The target was large ribosomal subunit protein bL21 from Endomicrobium trichonymphae.

Target sequence: MYAIIKTGGKQYKVEKGVSLVVEKLKGVEAGQEVILREVLLLADGEKLTVGKPIIESARVVAKVVSQKRGPKVLVFKRKPKKGYKKLQGHRQYVTELEITGINT

Starting minibinder sequence: SVEELRIIIDILRRILKILVIRAEKTKDPAEAEAIEEFIFRILAIIADLHEELEEEEEEEEEEQ

Predicted complex (target, then binder):
Amino acid sequence: MYAIIKTGGKQYKVEKGVSLVVEKLKGVEAGQEVILREVLLLADGEKLTVGKPIIESARVVAKVVSQKRGPKVLVFKRKPKKGYKKLQGHRQYVTELEITGINT
Amino acid sequence: SVEELRIIIDILRRILKILVIRAEKTKDPAEAEAIEEFIFRILAIIADLHEELEEEEEEEEEEQ
Repeated sequence: MYAIIKTGGKQYKVEKGVSLVVEKLKGVEAGQEVILREVLLLADGEKLTVGKPIIESARVVAKVVSQKRGPKVLVFKRKPKKGYKKLQGHRQYVTELEITGINT
Repeated sequence: SVEELRIIIDILRRILKILVIRAEKTKDPAEAEAIEEFIFRILAIIADLHEELEEEEEEEEEEQ
């Protein structure tokens, strides 16, 4: 069974026991439990639920592993596939989570 | 129009069912990864269409 969630404007595939790094979640500290409510899709064997745009009855429960500032985005590499580099000088703050459960 | 948006969303949801089943049944890791990427793109499109649908429903109600 897995779910696809949205947090911080990004989508993630999650399963129980998987670690996840997301955009910083405010108001939580390491060791705390957090509930991720923007569940877009829930796949449980043959049963598929797709949200409109979210599945109101579904919750993903995670434990906060850490709150940290992401690595500096500026590596001396260019990514020509993207066409141009747009930098604002921001370091992304991230939250590391461990998925403890997917509840419906 | 509202009706056209609903039809498009319904078609995309049906495509998701096929893709999820295919991703679970494939034994090729590269195929599974490609299908998952496609699923993510379709979900983003559905979310955008739902926002547009809500805006159009409000506009139609105000025109009455």

All structures and binding outcomes described here were computed, not measured.

## Variant 1: Ile45→Gln

Ile45→Gln, in the binder's second helix, came out level with the starting design in the prediction. Neither side chain made steady contact with the target, which may explain why a polar residue could replace a hydrophobic one. Binder Glu36 and Phe40 lost their packing against target Lys13, at no evident cost. The starting sequence remained the working design.

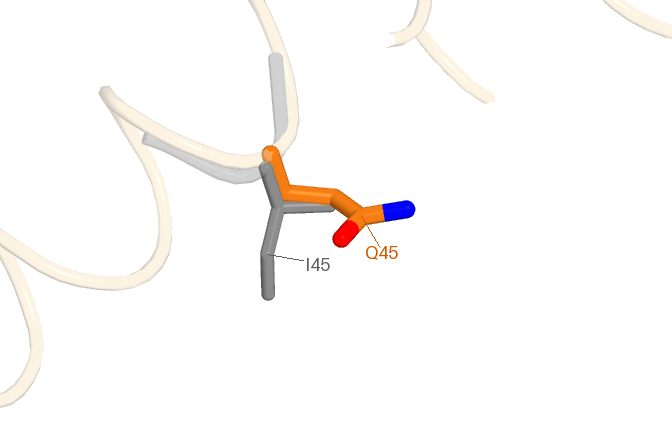
Ile45→Gln, with the old side chain gray and the new one orange; target residues, blue in close-ups, are too distant to appear. Each close-up shows one of several predicted models, with close polar atoms joined by dashes; the discussion ignores those that don't recur across predictions.

## Variant 2: Glu36→Lys

The prediction put Glu36→Lys far behind the working design. Glu36, in the second helix, had rested against target Lys13 and formed a salt bridge with it. With lysine, the binder could not be placed reliably on the target, probably because an attraction between opposite charges had become a repulsion. Glutamate stayed.

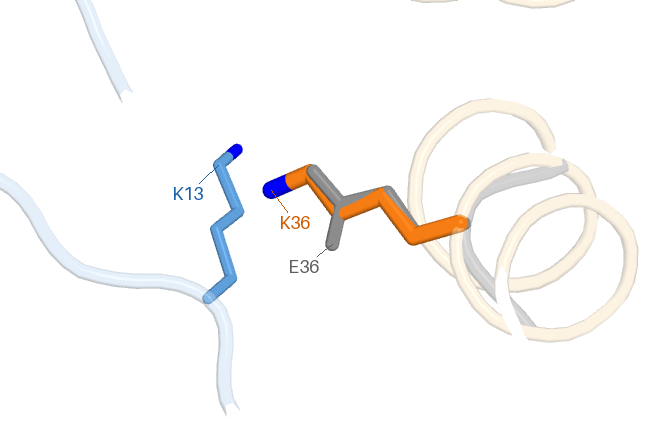
Glu36→Lys overlaid on the working design's pose, with target Lys13.

## Variant 3: Phe40→Leu

Phe40→Leu came out behind in the prediction and was dropped. Phe40, a turn along from Glu36, had lain against target Ile4 and Lys13 and shared a backbone hydrogen bond with target Gln11. The leucine variant had no dependable binding arrangement. Hydrophobicity alone evidently did not suffice, and leucine's forked tip may have fitted poorly.

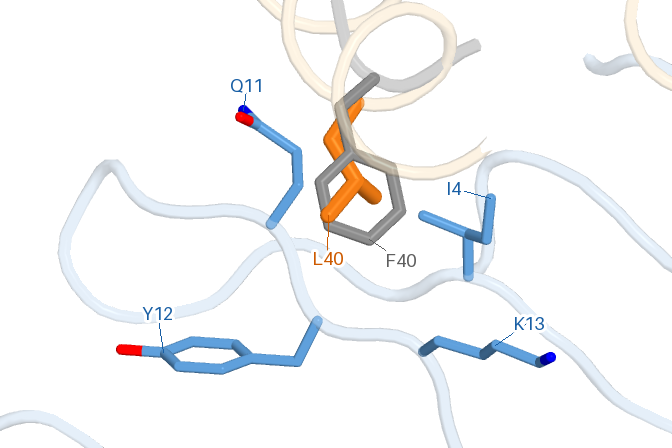
Phe40→Leu with target Ile4, Gln11, Tyr12 and Lys13.

## Variant 4: Ile39→Trp

With Ile39→Trp in the second helix, the binder fell far behind in the prediction. Isoleucine had only grazed target Ile4 and Leu41, and the tryptophan variant's placement was uncertain. A light contact need not mean spare room: the large, rigid indole probably crowded this strand surface. Isoleucine was retained.

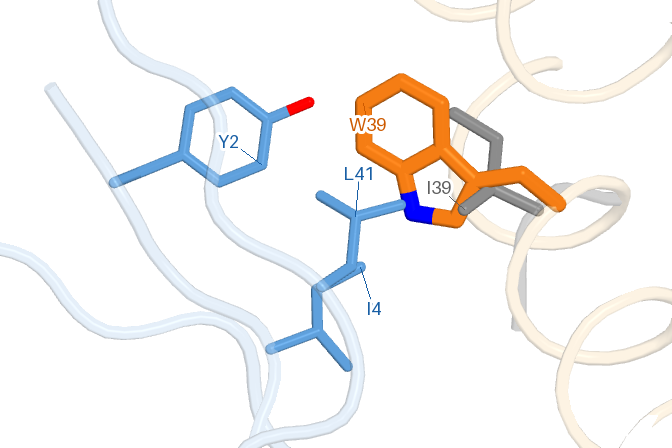
Ile39→Trp overlaid on the working design's pose, with target Tyr2, Ile4 and Leu41.

## Variant 5: Leu43→Ala

Leu43→Ala trailed the working design in the prediction. From the middle of the second helix, leucine had reached a hydrophobic patch formed by target Ile4, Leu40 and Leu41. With alanine, no convincing complex emerged, presumably because a methyl group could not cover that patch. Leucine stayed.

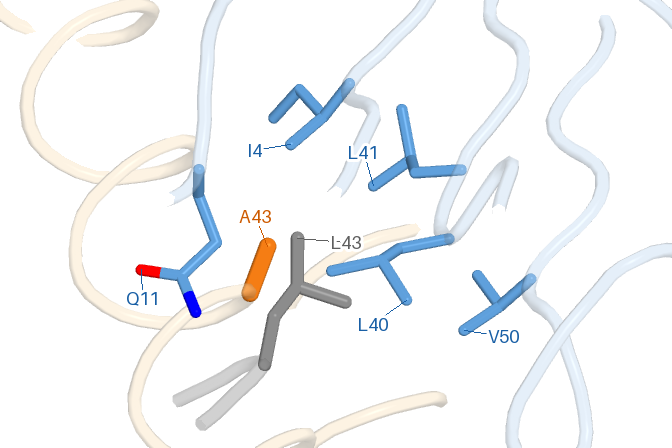
Leu43→Ala with target Ile4, Gln11, Leu40, Leu41 and Val50.

## Variant 6: Phe40→Gln

Phe40→Gln came out about even in the prediction and was not adopted. Glutamine gave up the ring's contacts with target Ile4 and Lys13, but leaned against target Gln11 and preserved the backbone hydrogen bond with it. The ring therefore seemed dispensable, and a slender, flexible side chain may have settled where leucine could not.

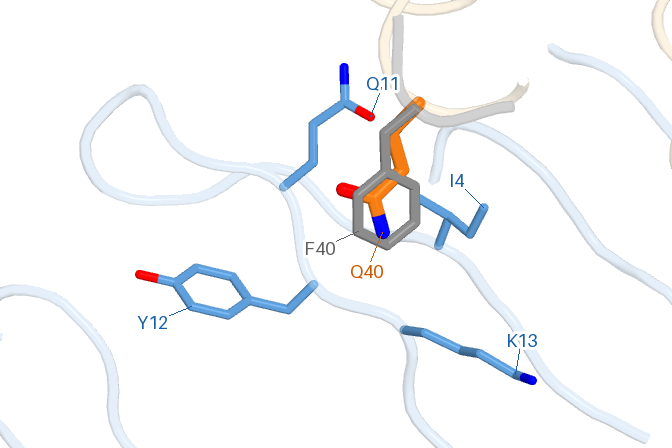
Phe40→Gln with target Ile4, Gln11, Tyr12 and Lys13.

## Variant 7: Glu59→Arg

Glu59→Arg came out ahead in the prediction and became the working design. The position lay near the end of the second helix, and neither residue touched the target steadily, so the contacts did not explain the gain. One possibility is that a positive charge eased repulsion within the binder's glutamate-rich tail.

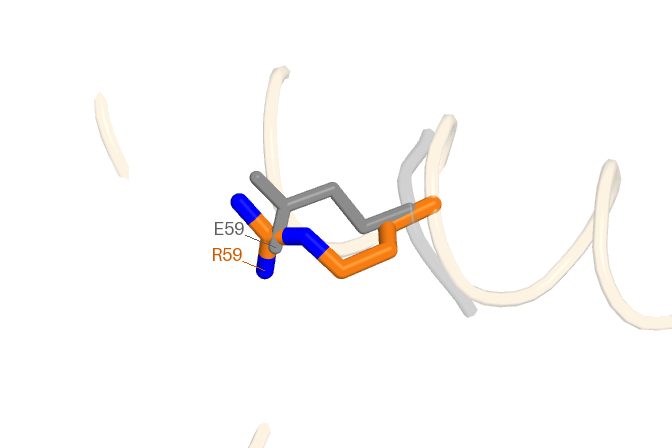
Glu59→Arg, with no target residue near enough to be drawn.

## Variant 8: Leu16→Ala

Leu16→Ala, in the first helix, moved the binder far ahead in the prediction. Alanine still touched target Val50, as leucine had. Nearby, binder Lys17 gained contact with target Val50, binder Val20 with target Leu41, and binder Ile21 with target Leu48, although binder Arg13 lost its hydrogen bond to the backbone of target Gly51.

The smaller side chain probably let the helix sit more snugly against these hydrophobic residues. The working design now carried both Ala16 and Arg59.

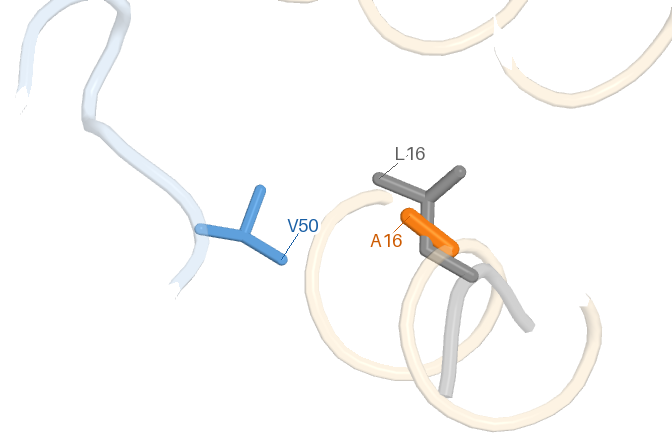
Leu16→Ala with target Val50.

## Variant 9: Ala47→Glu

The prediction placed Ala47→Glu behind the working design. Alanine, in the second helix, had touched target Pro53. Glutamate kept that contact, reached target Leu40 and Lys6, and formed a salt bridge with the latter, while binder Phe40 lost touch with target Tyr12. The bridge may not have repaid the cost of drawing a charge out of water beside nonpolar residues. Alanine was kept.

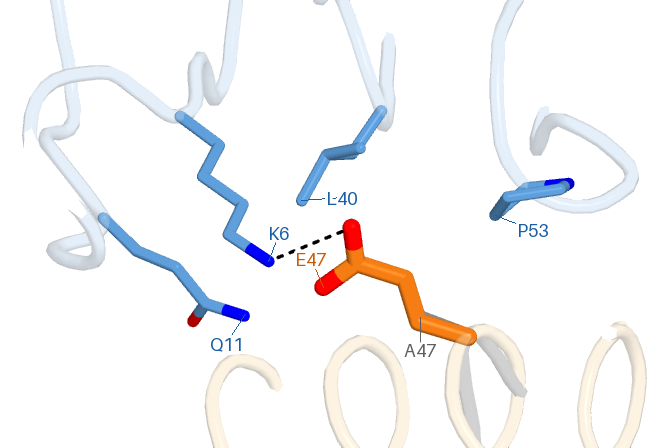
Ala47→Glu with target Lys6, Gln11, Leu40 and Pro53.

## Variant 10: Ile21→Arg

Ile21→Arg finished level in the prediction, leaving the working design unchanged. Like isoleucine, arginine reached from the first helix to target Leu48, and it added hydrogen bonds to the backbone of target Gly45 and Glu46. Its aliphatic stem plausibly stood in for isoleucine, while the new bonds may have offered little over bonds to water.

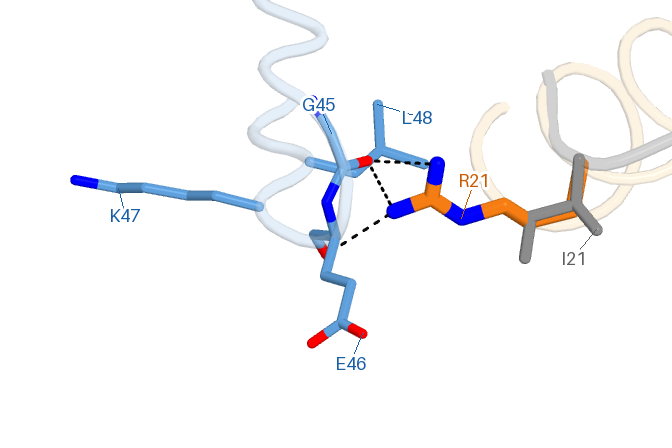
Ile21→Arg with target Gly45, Glu46, Lys47 and Leu48.

## Variant 11: Arg13→Leu

Arg13→Leu came out far behind in the prediction and was discarded. Arginine, in the first helix, had lain against target Val50 and Lys52 and hydrogen-bonded to the backbone of Val50. Leucine preserved the packing and removed the positive charge near target Lys52, but its side chain could not make the bond. That bond apparently mattered more than relief from the like charges.

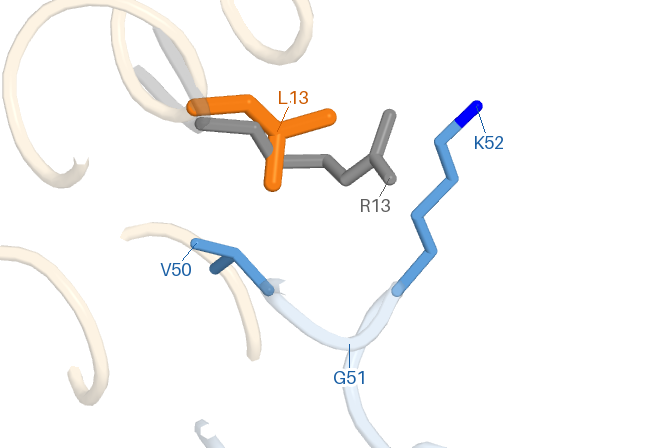
Arg13→Leu with target Val50, Gly51 and Lys52.

## Variant 12: His50→Ser

His50→Ser was neither ahead nor behind in the prediction, and histidine remained. From the second helix, histidine had touched target Pro53 and hydrogen-bonded to the backbone of target Lys52. The shorter serine kept only the proline contact, which suggested that this hydrogen bond contributed little.

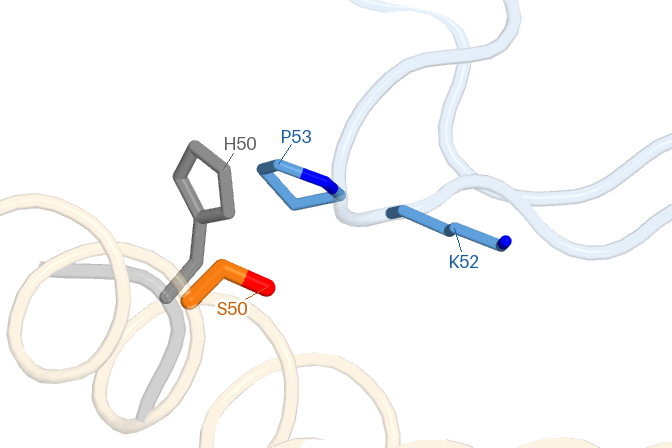
His50→Ser with target Lys52 and Pro53.

## Variant 13: Glu36→Lys

Glu36→Lys, this time alongside Ala16 and Arg59, landed far behind in the prediction. Glutamate had still been paired with target Lys13 through packing and a salt bridge, and the charge reversal again left the binder without a reliable placement. The closer fit of the first helix apparently could not compensate, so Glu36 stayed.

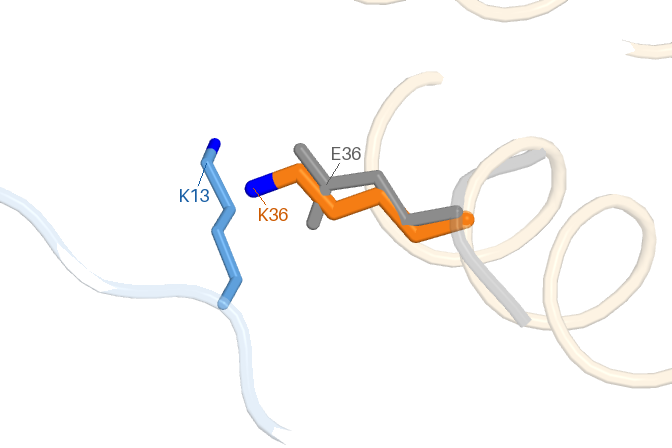
Glu36→Lys overlaid on the working design's pose, with target Lys13.

## Variant 14: Phe40→Lys

Phe40→Lys kept pace with the working design in the prediction, without replacing it. By now the phenylalanine lay across target Ile4, Gln11, Tyr12 and Lys13. Lysine retained only the packing and backbone hydrogen bond with target Gln11, much as glutamine had. Positive charge was thus tolerated here, perhaps because the flexible chain could turn its tip toward water.

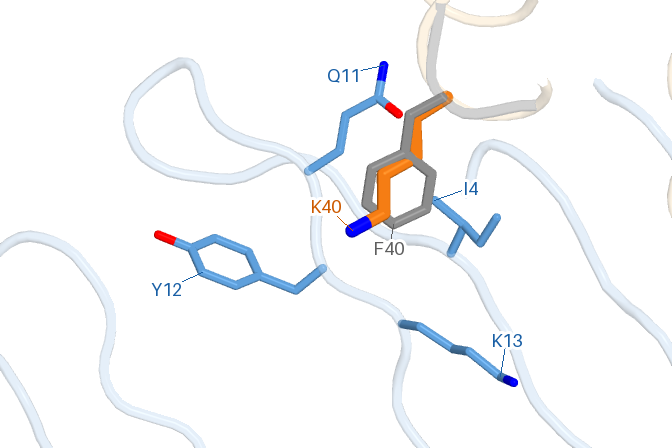
Phe40→Lys with target Ile4, Gln11, Tyr12 and Lys13.

## Variant 15: Phe40→Met

For Phe40→Met, the prediction was essentially a tie, and phenylalanine stayed. Methionine reproduced the ring's contacts with target Ile4, Gln11, Tyr12 and Lys13, including the backbone hydrogen bond with Gln11. Taken together, the substitutions suggested that shape mattered more than polarity here: a flat ring or a flexible chain fitted, whereas leucine, tried on the starting design, seemed not to.

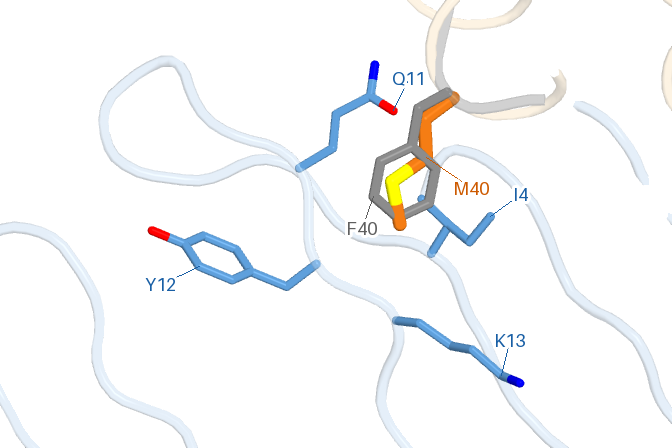
Phe40→Met with target Ile4, Gln11, Tyr12 and Lys13.

## Variant 16: Val20→Leu

Val20→Leu dropped the binder far behind in the prediction and was not kept. Both side chains met target Leu41 and Leu48, but the surrounding contacts shifted. In the binder's first helix, Arg13 and Lys17 gained hydrogen bonds to the backbone of target Gly51 and Leu48, respectively, and Glu24 reached target Leu48. In its second helix, Ala47 lost contact with target Pro53, and His50 lost its bond to target Lys52.

The extra bulk may have tilted the binder, trading the second helix's seating for less useful contacts.

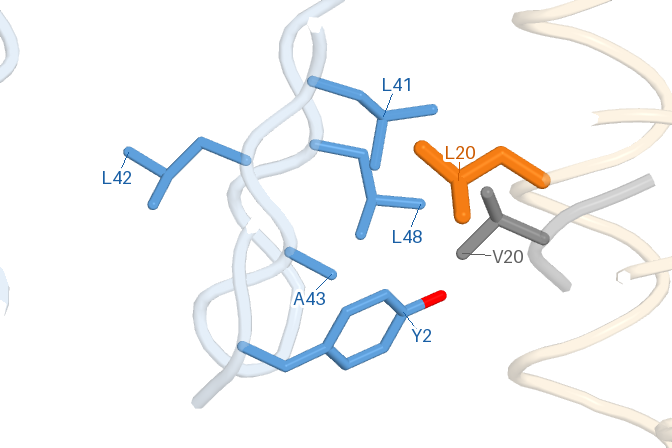
Val20→Leu with target Tyr2, Leu41, Leu42, Ala43 and Leu48.

## Variant 17: Ile46→Ala

Ile46→Ala ended up far behind in the prediction and was set aside. Isoleucine, in the second helix, had rested on target Pro53, whereas alanine made no lasting contact. Binder Arg13 regained its backbone bond to target Gly51, but binder Ala16 and Ile21 parted from target Val50 and Leu48, and binder Phe40 lost its bond with target Gln11. Such scattered changes suggested that Ile46 helped to position both helices.

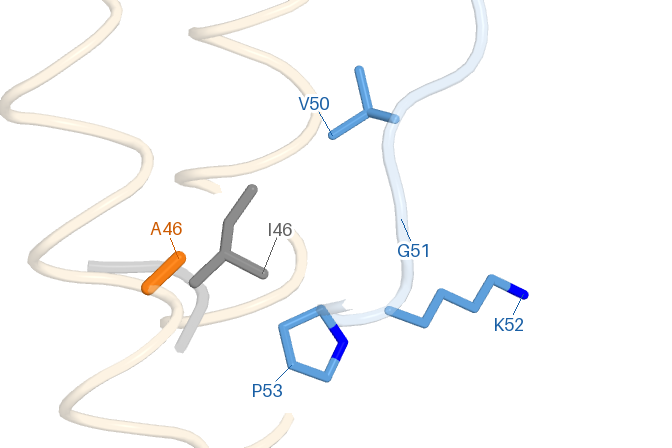
Ile46→Ala with target Val50, Gly51, Lys52 and Pro53.

## What the target wanted

The best design overall was variant 8, which combined Leu16→Ala with Glu59→Arg. It came out far ahead of the starting design in the prediction, with a confidently modelled interface.

Final sequence: SVEELRIIIDILRRIAKILVIRAEKTKDPAEAEAIEEFIFRILAIIADLHEELEEEEEREEEEQ

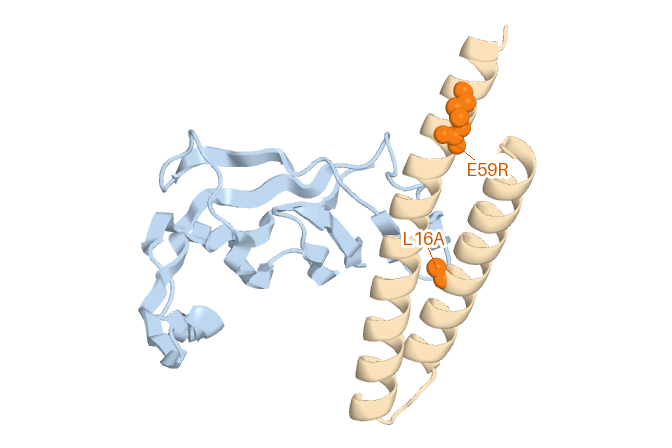
The final complex, with the target pale blue, the binder pale orange and the substituted Ala16 and Arg59 side chains as orange spheres.

On the binder's first helix, the predictions favored compact side chains, Ala16 and Val20, against target Val50, Leu41 and Leu48, with Arg13 hydrogen-bonding to the target backbone. On the second helix, they favored Glu36 opposite target Lys13, and substantial hydrophobic residues at binder positions 43 and 46, covering the target's Ile4, Leu40 and Leu41 patch and its Pro53. Binder positions 21, 40, 45 and 50 were more forgiving, and arginine at 59 helped without a steady contact.

The predictions argued against reversing the charge at binder position 36, trimming 43 or 46 to alanine, and placing leucine at 13, 16, 20 or 40, tryptophan at 39 or glutamate at 47. Overall, they favored a close fit of both helices over added bulk or extra polar contacts.